# Substitutions in a minibinder against the sigma-54 factor RpoN

The target is the RNA polymerase sigma-54 factor RpoN from an unclassified Geomicrobium.

Target sequence: MKESSLREYVKKGHHDAANELVSVYYTDLLGYVKSKVSDEELARDLTQEIFIHMLESIRSFDERKASFRTWLYTIASHRVIDYFRSKAYQQAKKTRAIDVDDRQSEDFTEQLFRSFEVERILEFLQTFKESEQQIVRGKLLQGERFVDLADKMNIPESTIKTKYYTSLKRIKDAWEVDDHDQ

Starting binder sequence: GDEERRRIRARIAELDRELAAKIAAARQAMREYRVAGGGERQRLDNLISRLTVQQLALIGQIWALEDRL

Modelled complex:
């Protein structure tokens, strides 16, 4: 309800309403980011960056494609994932444990987030089997490791990887077809 | 008709320029916040909060005008 009427709420322009919207979502976002990073100052910096990015993008938000909460947390998870990928990349340079398949997945993920078409991809993902949706959302948006998904879903890790990469390829192929038609 | 739509579009363009300025100010304030200390940090935090509210107010005005087109 509240999320489905965001546009009307913001259009009314009440000062108290704008402050309330910012306060509620900023607090929620900070809690989410703190749950992912231990450094309190970093968590605040990331949260402020997420909020500025949200305001830059809010005019292109389409309530028909996703709820505002889903859209906002997609932006938030992107920033947190980017932070951990950068940190993990530095660690991997020291250990030489970089998986080539993960590298291809990360390249497409990076392209997707740069284009800000994640919501279109999430709509397409709804046509997938529920297990495939869980795997893609967990890995792509929430940065879960394959081993953690395997434990949570009681599915072998190798099967999780196969389902993830085949799902990602289906999404990439569908997205490239739409891009070609433009 | 056409004249009213032109006035609305002109107003939206004006509000868009103001919004862009507020976004730029918010980004600059955030850069300064990351290296600031003490009272300057609190001043910048208050500024970022004010700019956020101002951006939402401008977005609301733009949306209200767009709905009239």
């Amino acid at each position: 309800m509240k999320e489905s009427s965001l546009r009307e709420y913001v259009k009314k322009g009440h000062h108290d309403a704008a402050n309330e919207l910012v306060s509620v979502y900023y607090t929620d976002l900070l809690g989410y980011v703190k749950s992912k990073v231990s450094d309190e100052e970093l968590a605040r910096d990331l949260t402020q960056e997420i909020f500025i990015h949200m305001l830059e993008s809010i005019r292109s938000f389409d309530e028909r494609k996703a709820s505002f909460r889903t859209w906002l947390y997609t932006i938030a998870s992107h920033r947190v994932i980017d932070y951990f990928r950068s940190k993990a990349y530095q660690q991997a340079k020291k250990t030489r444990a970089i998986d080539v398949d993960d590298r291809q997945s990360e390249d497409f993920t990076e392209q997707l987030f740069r284009s800000f078409e994640v919501e279109r991809i999430l709509e397409f993902l709804q046509t997938f089997k529920e297990s495939e949706q869980q795997i893609v959302r967990g890995k792509l948006l929430q940065g879960e490791r394959f081993v953690d998904l395997a434990d949570k879903m009681n599915i072998p890790e190798s099967t999780i990887k196969t389902k993830y990469y085949t799902s990602l390829k289906r999404i990439k192929d569908a997205w490239e077809v739409d891009d070609h038609d433009q | 008709g056409d004249e009213e739509r032109r006035r609305i579009r002109a107003r939206i363009a004006e509000l868009d320029r103001e919004l862009a300025a507020k976004i730029a100010a918010a980004r600059q304030a955030m850069r300064e916040y990351r290296v600031a200390g003490g009272g300057e940090r609190q001043r910048l935090d208050n500024l970022i909060s004010r700019l956020t509210v101002q951006q939402l107010a401008l977005i609301g005005q733009i949306w209200a005008l767009e709905d009239r087109l």

Every structure and binding outcome described here is predicted by computation rather than measured.

## Trial 1: Asp67 to Trp

Asp67, near the end of the binder's second helix, forms salt bridges with the target's Arg7 and Lys11 and lies close to its like-charged Glu8. With Trp in its place, predicted affinity is lower.

The model cannot place this variant on the target with confidence. The two lost salt bridges probably outweigh any relief from repulsion by Glu8. The starting sequence remains the working design.

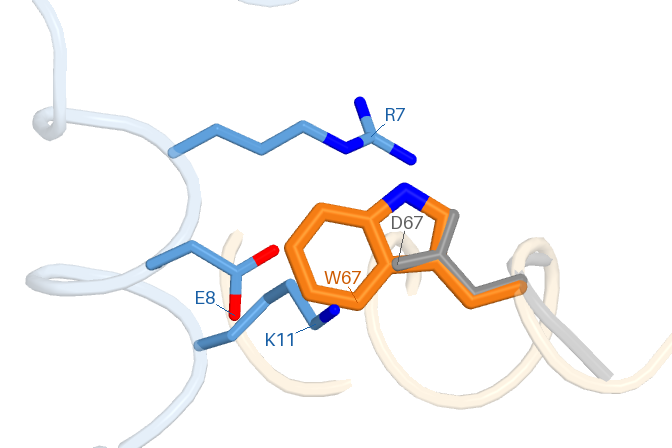
Asp67 to Trp, overlaid on the earlier pose, with the old side chain in gray, the new one in orange and target residues Arg7, Glu8 and Lys11 in blue. Here and below, any dashes link polar atoms that lie close in one sampled model; the text follows the consensus of the predictions, so the two can differ.

## Trial 2: Asp67 to Gln

The same Asp67, paired with target Arg7 and Lys11, now becomes Gln. The predicted effect is negative.

Again no reliable binding arrangement emerges. Gln is polar and much smaller than Trp, so bulk alone is an unlikely explanation. Both substitutions remove a negative charge, which seems to be what the two basic target residues favor. Asp67 stays.

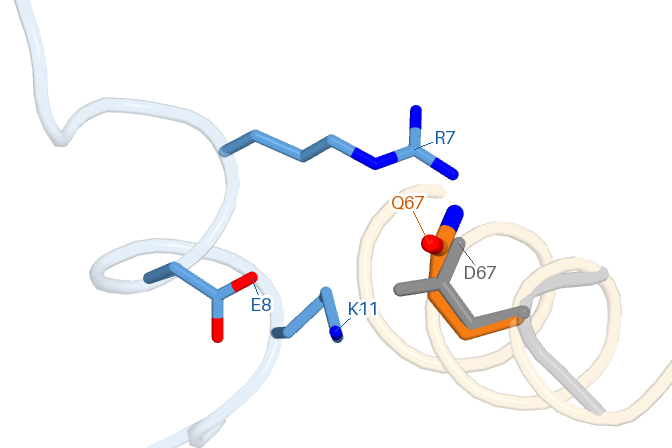
Asp67 to Gln, overlaid on the earlier pose, beside target Arg7, Glu8 and Lys11.

## Trial 3: Ser49 to Phe

Ser49, on the binder's second helix, has no consistent contact with the target. With Phe here, the binder is more likely to bind, by the model.

The ring rests against target Val22 and Ser23, and one turn along the helix, binder Val53 gains contacts with target His15, Asn19 and Val22. The larger, nonpolar side chain probably covers surface that Ser cannot reach and helps seat this stretch of helix. Phe49 joins the working design.

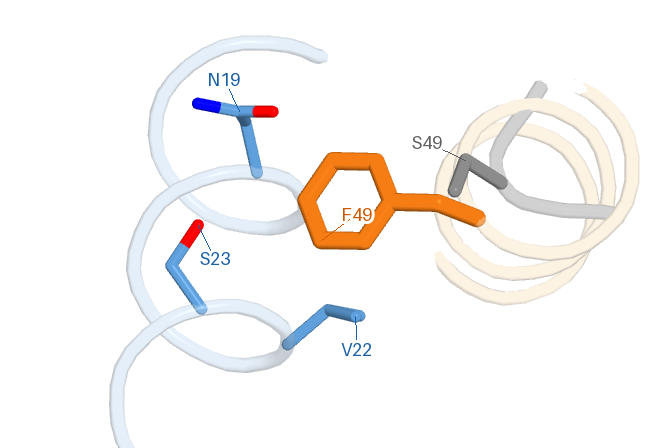
Ser49 to Phe, with target Asn19, Val22 and Ser23.

## Trial 4: Arg34 to Tyr

On the binder's first helix, Arg34 makes a salt bridge with target Glu49. Predicted affinity is much lower when it becomes Tyr.

The modelled complex is too uncertain to assign new contacts. This part of the target is acidic, with Asp45 also nearby, and a neutral ring is probably a poor replacement for a flexible, positive side chain. The working design keeps Arg34.

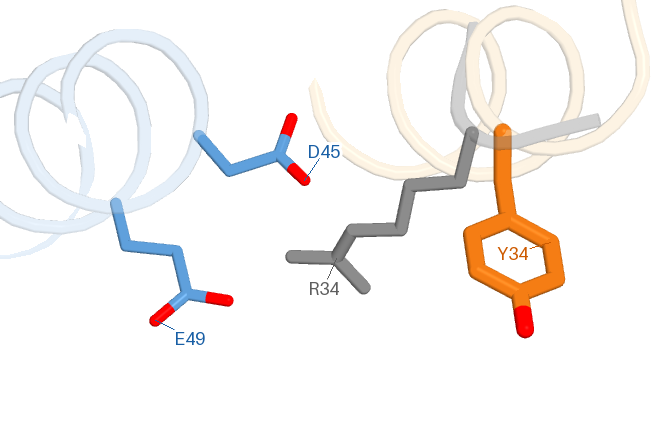
Arg34 to Tyr, overlaid on the earlier pose, near target Asp45 and Glu49.

## Trial 5: Gly60 to Tyr

Gly60, in the binder's second helix, only grazes target Val10 and Lys11. Substituting Tyr has a strongly negative predicted effect.

The model finds no dependable placement for the variant. Gly may let the helix approach the target closely, leaving no room for a ring, so a lightly touching position does not necessarily offer space to fill. Gly60 is retained.

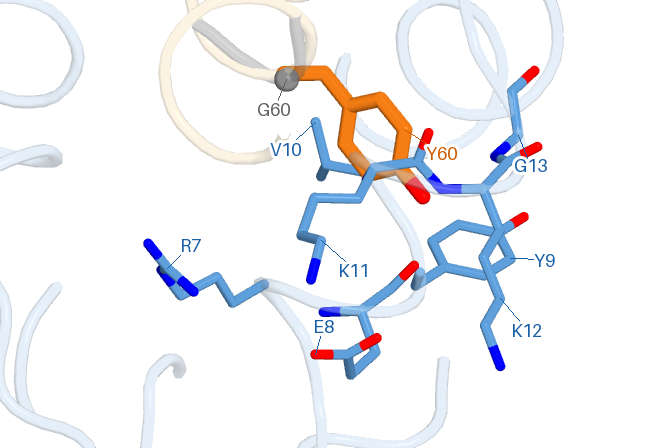
Gly60 to Tyr, overlaid on the earlier pose, with the target segment from Arg7 to Gly13.

## Trial 6: Leu56 to Phe

Leu56 of the binder's second helix nestles among target Val10, Ala18, Leu21 and Leu55. The Phe variant is less likely to bind, by the model.

Its position on the target is uncertain. Both residues are hydrophobic, which suggests that shape matters here: branched Leu may fit where a broad, flat ring does not. Leu56 stays.

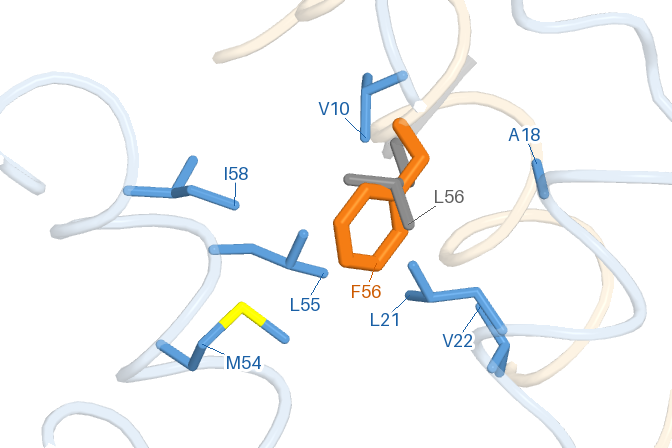
Leu56 to Phe, among target residues including Val10, Ala18, Leu21 and Leu55.

## Trial 7: Arg41 to Asn

Arg41, early in the binder's second helix, forms a salt bridge with the target's Glu41. Changing it to Asn leaves predicted affinity about the same.

The shorter, neutral Asn makes no lasting contact with the target. The bridge therefore seems to contribute little, perhaps because water competes well for both charges. The working design is unchanged.

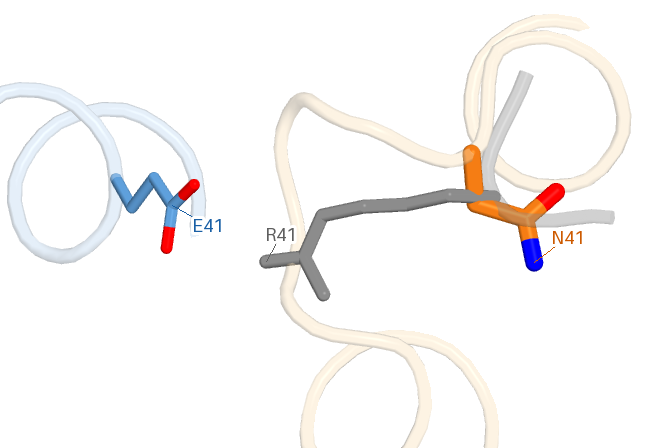
Binder Arg41 to Asn, with target Glu41.

## Trial 8: Ile59 to Gln

Ile59, on the binder's second helix, lies against target Ile58 and Arg59. The predicted effect of Gln here is strongly negative.

No trustworthy complex is obtained. A likely reason is that Gln brings a polar amide to a place suited to nonpolar packing, where it would shed water without finding good hydrogen-bond partners. Ile59 is kept.

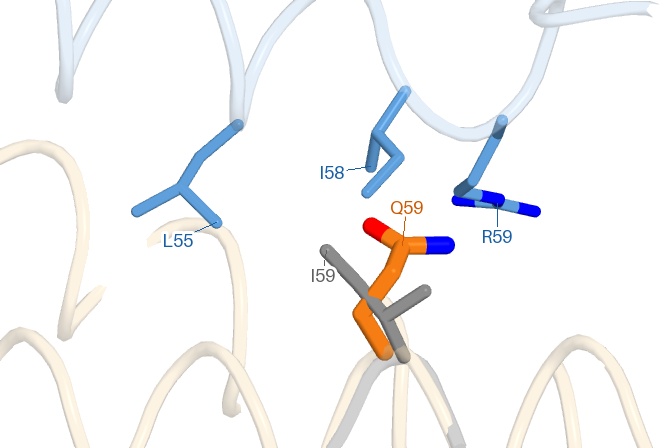
Ile59 to Gln, overlaid on the earlier pose, with target Leu55, Ile58 and Arg59.

## Trial 9: Asp67 to Tyr

Binder Asp67 still bridges to target Arg7 and Lys11 in the working design that carries Phe49. With Tyr at position 67, predicted affinity is much lower.

The model does not settle on a binding arrangement. Like Trp and Gln, Tyr is neutral, which strengthens the inference that the negative charge matters. Asp67 remains.

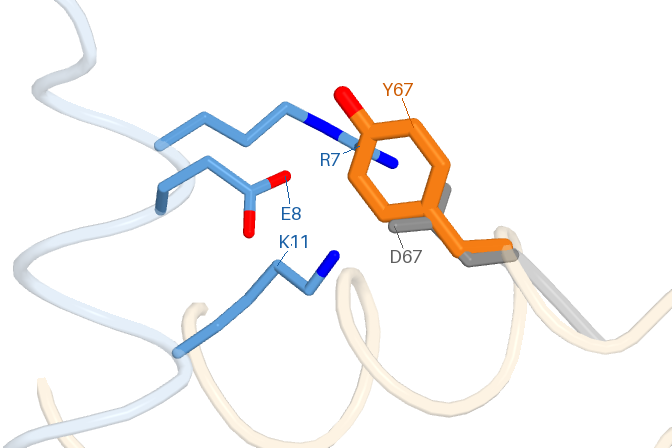
Asp67 to Tyr, overlaid on the earlier pose, next to target Arg7, Glu8 and Lys11.

## Trial 10: Tyr33 to Arg

Tyr33, on the binder's first helix, makes a hydrogen bond to target Glu41. With Arg in its place, predicted affinity is much higher.

Arg33 forms a salt bridge with the same Glu41. Adding charge attraction to hydrogen bonding probably explains the gain, and apparently outweighs the closeness of the target's positive Arg44. Arg33 is carried forward with Phe49.

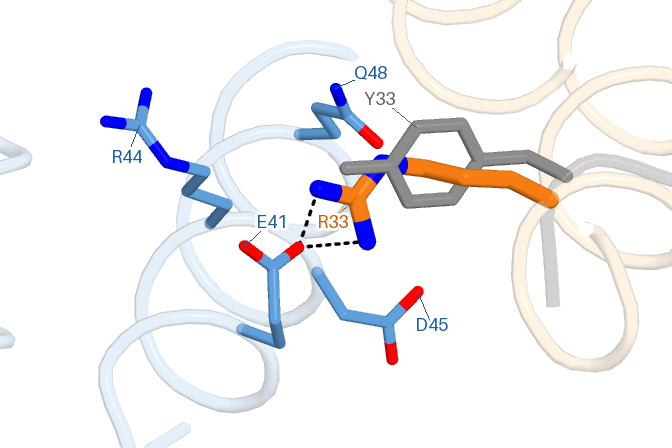
Tyr33 to Arg, with target Glu41, Arg44, Asp45 and Gln48.

## Trial 11: Arg27 to Tyr

Arg27 of the binder's first helix forms salt bridges with target Glu49 and Glu56 and leans on Ile52. The Tyr variant is far less likely to bind, by the model.

It cannot be positioned reliably. Arg seems to do two jobs here, with its carbon chain covering Ile52 and its charged tip engaging the acids. Tyr might provide packing but cannot supply the charge. Arg27 stays.

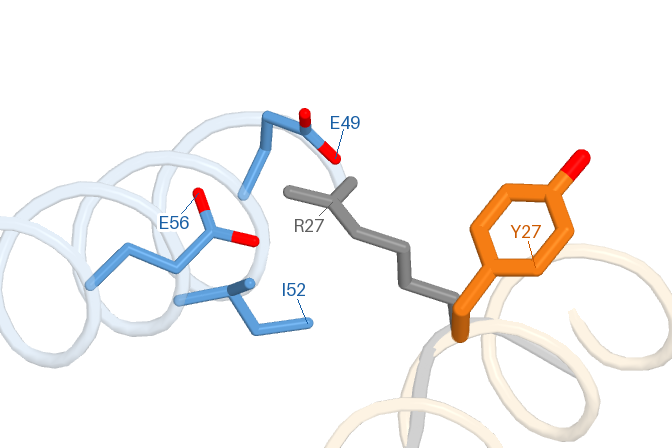
Arg27 to Tyr, overlaid on the earlier pose, with target Glu49, Ile52 and Glu56.

## Trial 12: Met30 to Asn

Met30, in the binder's first helix, touches target Gln48, Glu49 and Ile52. Replacing it with Asn has a strongly negative predicted effect.

Asn30 keeps only the Ile52 contact, while target Asp45 loses its salt bridge with binder Arg34 and gains one with Arg33. These shifts may not account for so large a drop, and the poor helix-forming tendency of Asn could contribute. Met30 is retained.

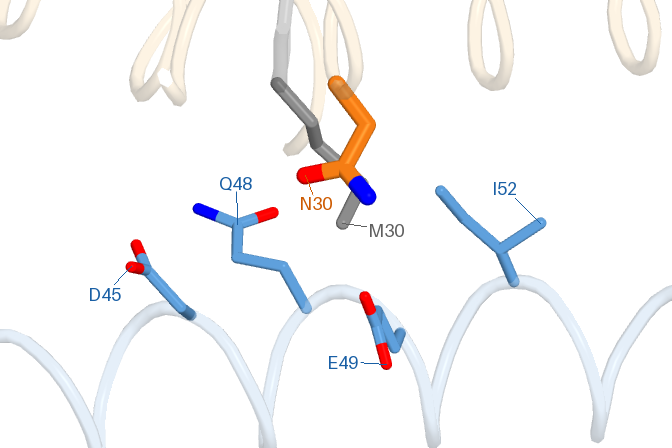
Met30 to Asn, with target Asp45, Gln48, Glu49 and Ile52.

## Trial 13: Leu19 to Ser

Leu19, on the binder's first helix, just brushes target Arg59. The predicted effect of Ser here is roughly neutral.

Ser19 has no persistent target contact, and binder Met30 loses touch with target Ile52. Neither lost contact appears to carry much of the interaction. The working design keeps Leu19.

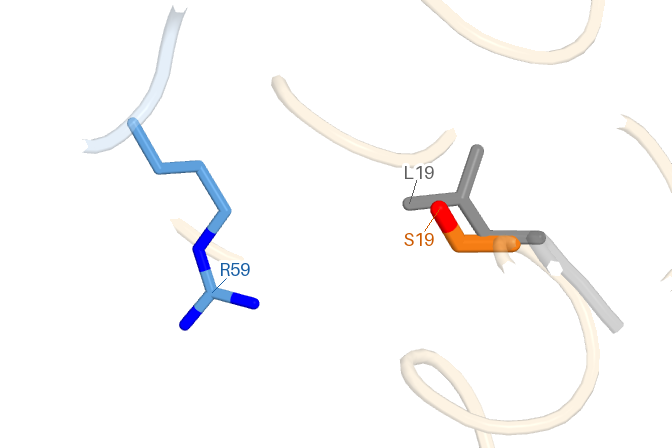
Leu19 to Ser, with target Arg59.

## Trial 14: Thr52 to Met

Thr52, midway along the binder's second helix, sits against target Val22, Phe51 and Leu55. Changing it to Met has a positive predicted effect.

Met52 keeps the contacts with target Phe51 and Leu55, gives up Val22, and reaches Tyr26, Gln48 and Ile52. Binder Met30 meanwhile loses its contact with Ile52. The long, flexible side chain probably fills this largely nonpolar patch better than short, polar Thr. Met52 enters the working design.

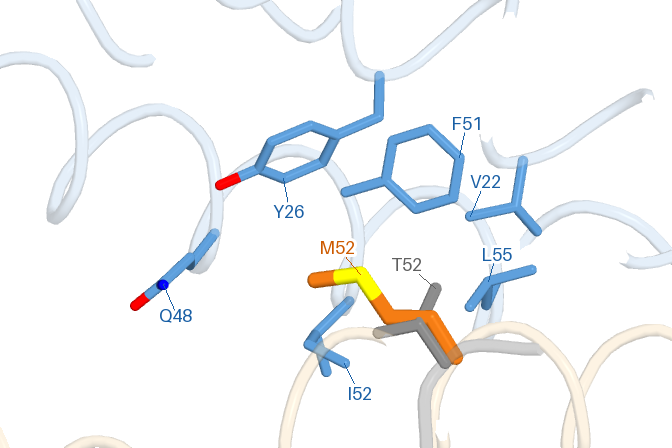
Thr52 to Met, with target Val22, Tyr26, Gln48, Phe51, Ile52 and Leu55.

## Trial 15: Met30 to Thr

Binder Met30 now contacts target Gln48 and Glu49. With Thr instead, the binder is about as likely to bind, by the model.

Thr30 only skims target Asp45, Gln48 and Ile52, and binder Ala26 gains a contact with Ile52. Close packing by Met30 thus seems dispensable here. The contrast with Asn may reflect the side chains themselves or the arrival of Met52, and these trials cannot separate the two. Met30 stays.

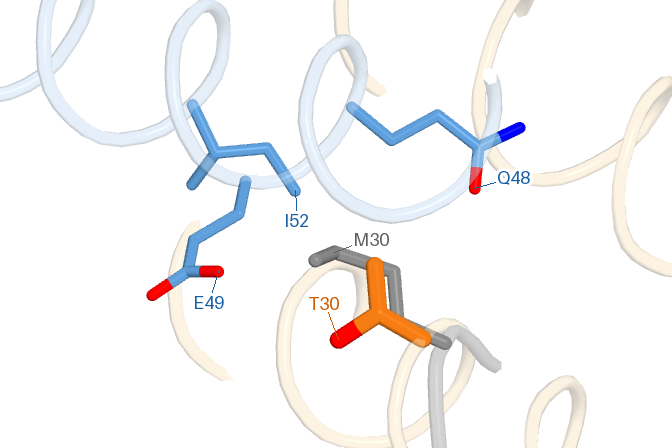
Met30 to Thr, with target Gln48, Glu49 and Ile52.

## Trial 16: Arg41 to Lys

Binder Arg41, still paired with target Glu41, becomes Lys. Predicted affinity is essentially unchanged.

Lys41 rests against Glu41 without forming a salt bridge. Together with the Asn result, this suggests that the bridge from position 41 is optional, even though Arg33 appears to gain a great deal from the same partner. Arg41 is kept.

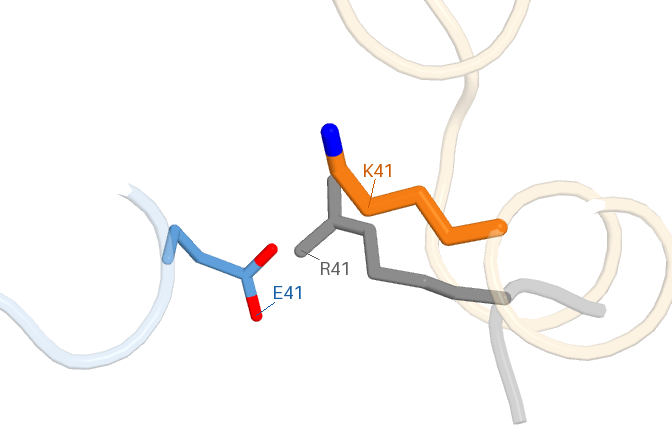
Binder Arg41 to Lys, beside target Glu41.

## Trial 17: Leu56 to Tyr

In the working design, binder Leu56 touches target Val10, Ala18, Leu21, Val22 and Leu55. Tyr at this position gives lower predicted affinity.

Tyr56 loses the contact with Leu55 while keeping the others, and binder Val53 no longer touches target His15. As with Phe, an aromatic ring seems to fit this pocket less well, and it may nudge the neighboring turn of helix. Leu56 remains.

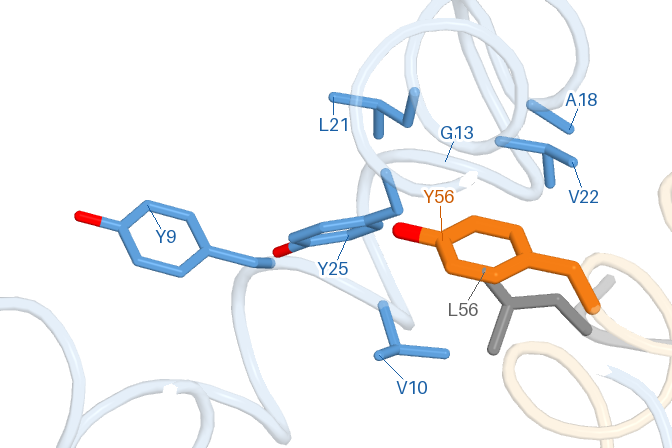
Leu56 to Tyr, among target residues including Val10, Ala18, Leu21 and Val22.

## Trial 18: Gln55 to Val

Gln55, on the binder's second helix, lies against the target's Leu55. Substituting Val makes little difference to predicted affinity.

Val55 touches the same residue and reaches no new one, which may be why a more hydrophobic side chain brings no clear benefit. The working design keeps Gln55.

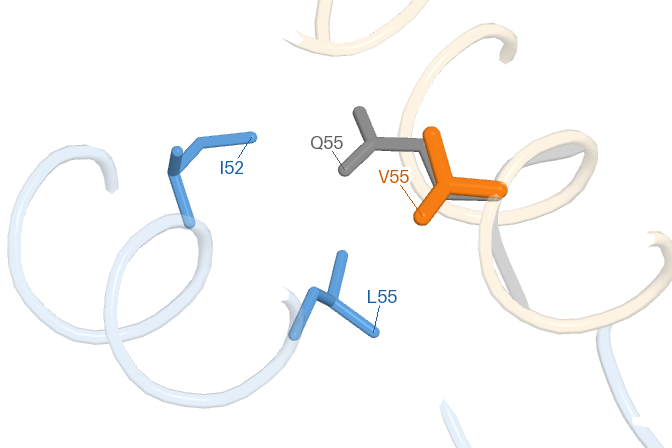
Binder Gln55 to Val, with target Ile52 and Leu55.

## The design with Tyr33 to Arg, Ser49 to Phe and Thr52 to Met

The best design of the series combines these three substitutions, and its predicted affinity is much higher than that of the starting binder. The model is confident in its interface.

Final binder sequence: GDEERRRIRARIAELDRELAAKIAAARQAMRERRVAGGGERQRLDNLIFRLMVQQLALIGQIWALEDRL

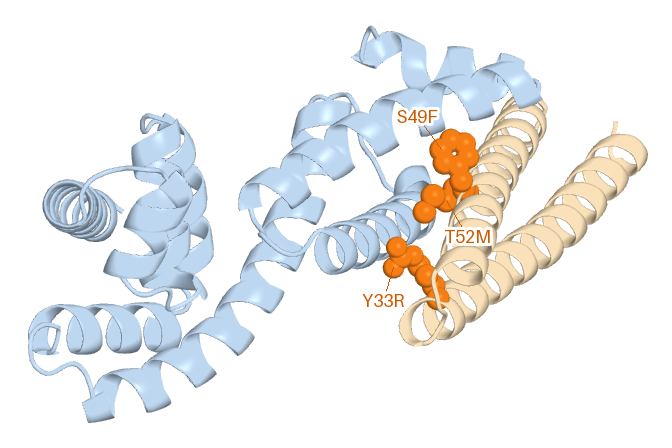
The whole final complex, with the target in pale blue, the binder in pale orange and the side chains that differ from the start as orange spheres.

## What this target wants from a binder

The predictions favor a nonpolar center on the binder's second helix: an aromatic Phe49 over target Val22 and Ser23, a long, flexible Met52 reaching target Tyr26 and Phe51, a branched Leu56 in the pocket around target Ala18 and Leu21, and Ile59 against target Ile58. Binder Val53 and Trp63 extend this surface in the model, although neither is varied here.

Around that center, they favor complementary charges. Binder Arg27, Arg33 and Arg34 face the target's acidic stretch, pairing in the final design with Glu56, Glu41 and Asp45, respectively. At the other end of the interface, a negative Asp67 suits target Arg7 and Lys11.

The predictions argue against Tyr in place of those three arginines, neutral residues at binder position 67, aromatic rings at 56, a bulky replacement for Gly60, a polar amide at 59 and Asn at 30. Binder positions 19, 41 and 55 tolerate the substitutions tried, as does position 30 with Thr once Met52 is present, but none of these raises predicted affinity.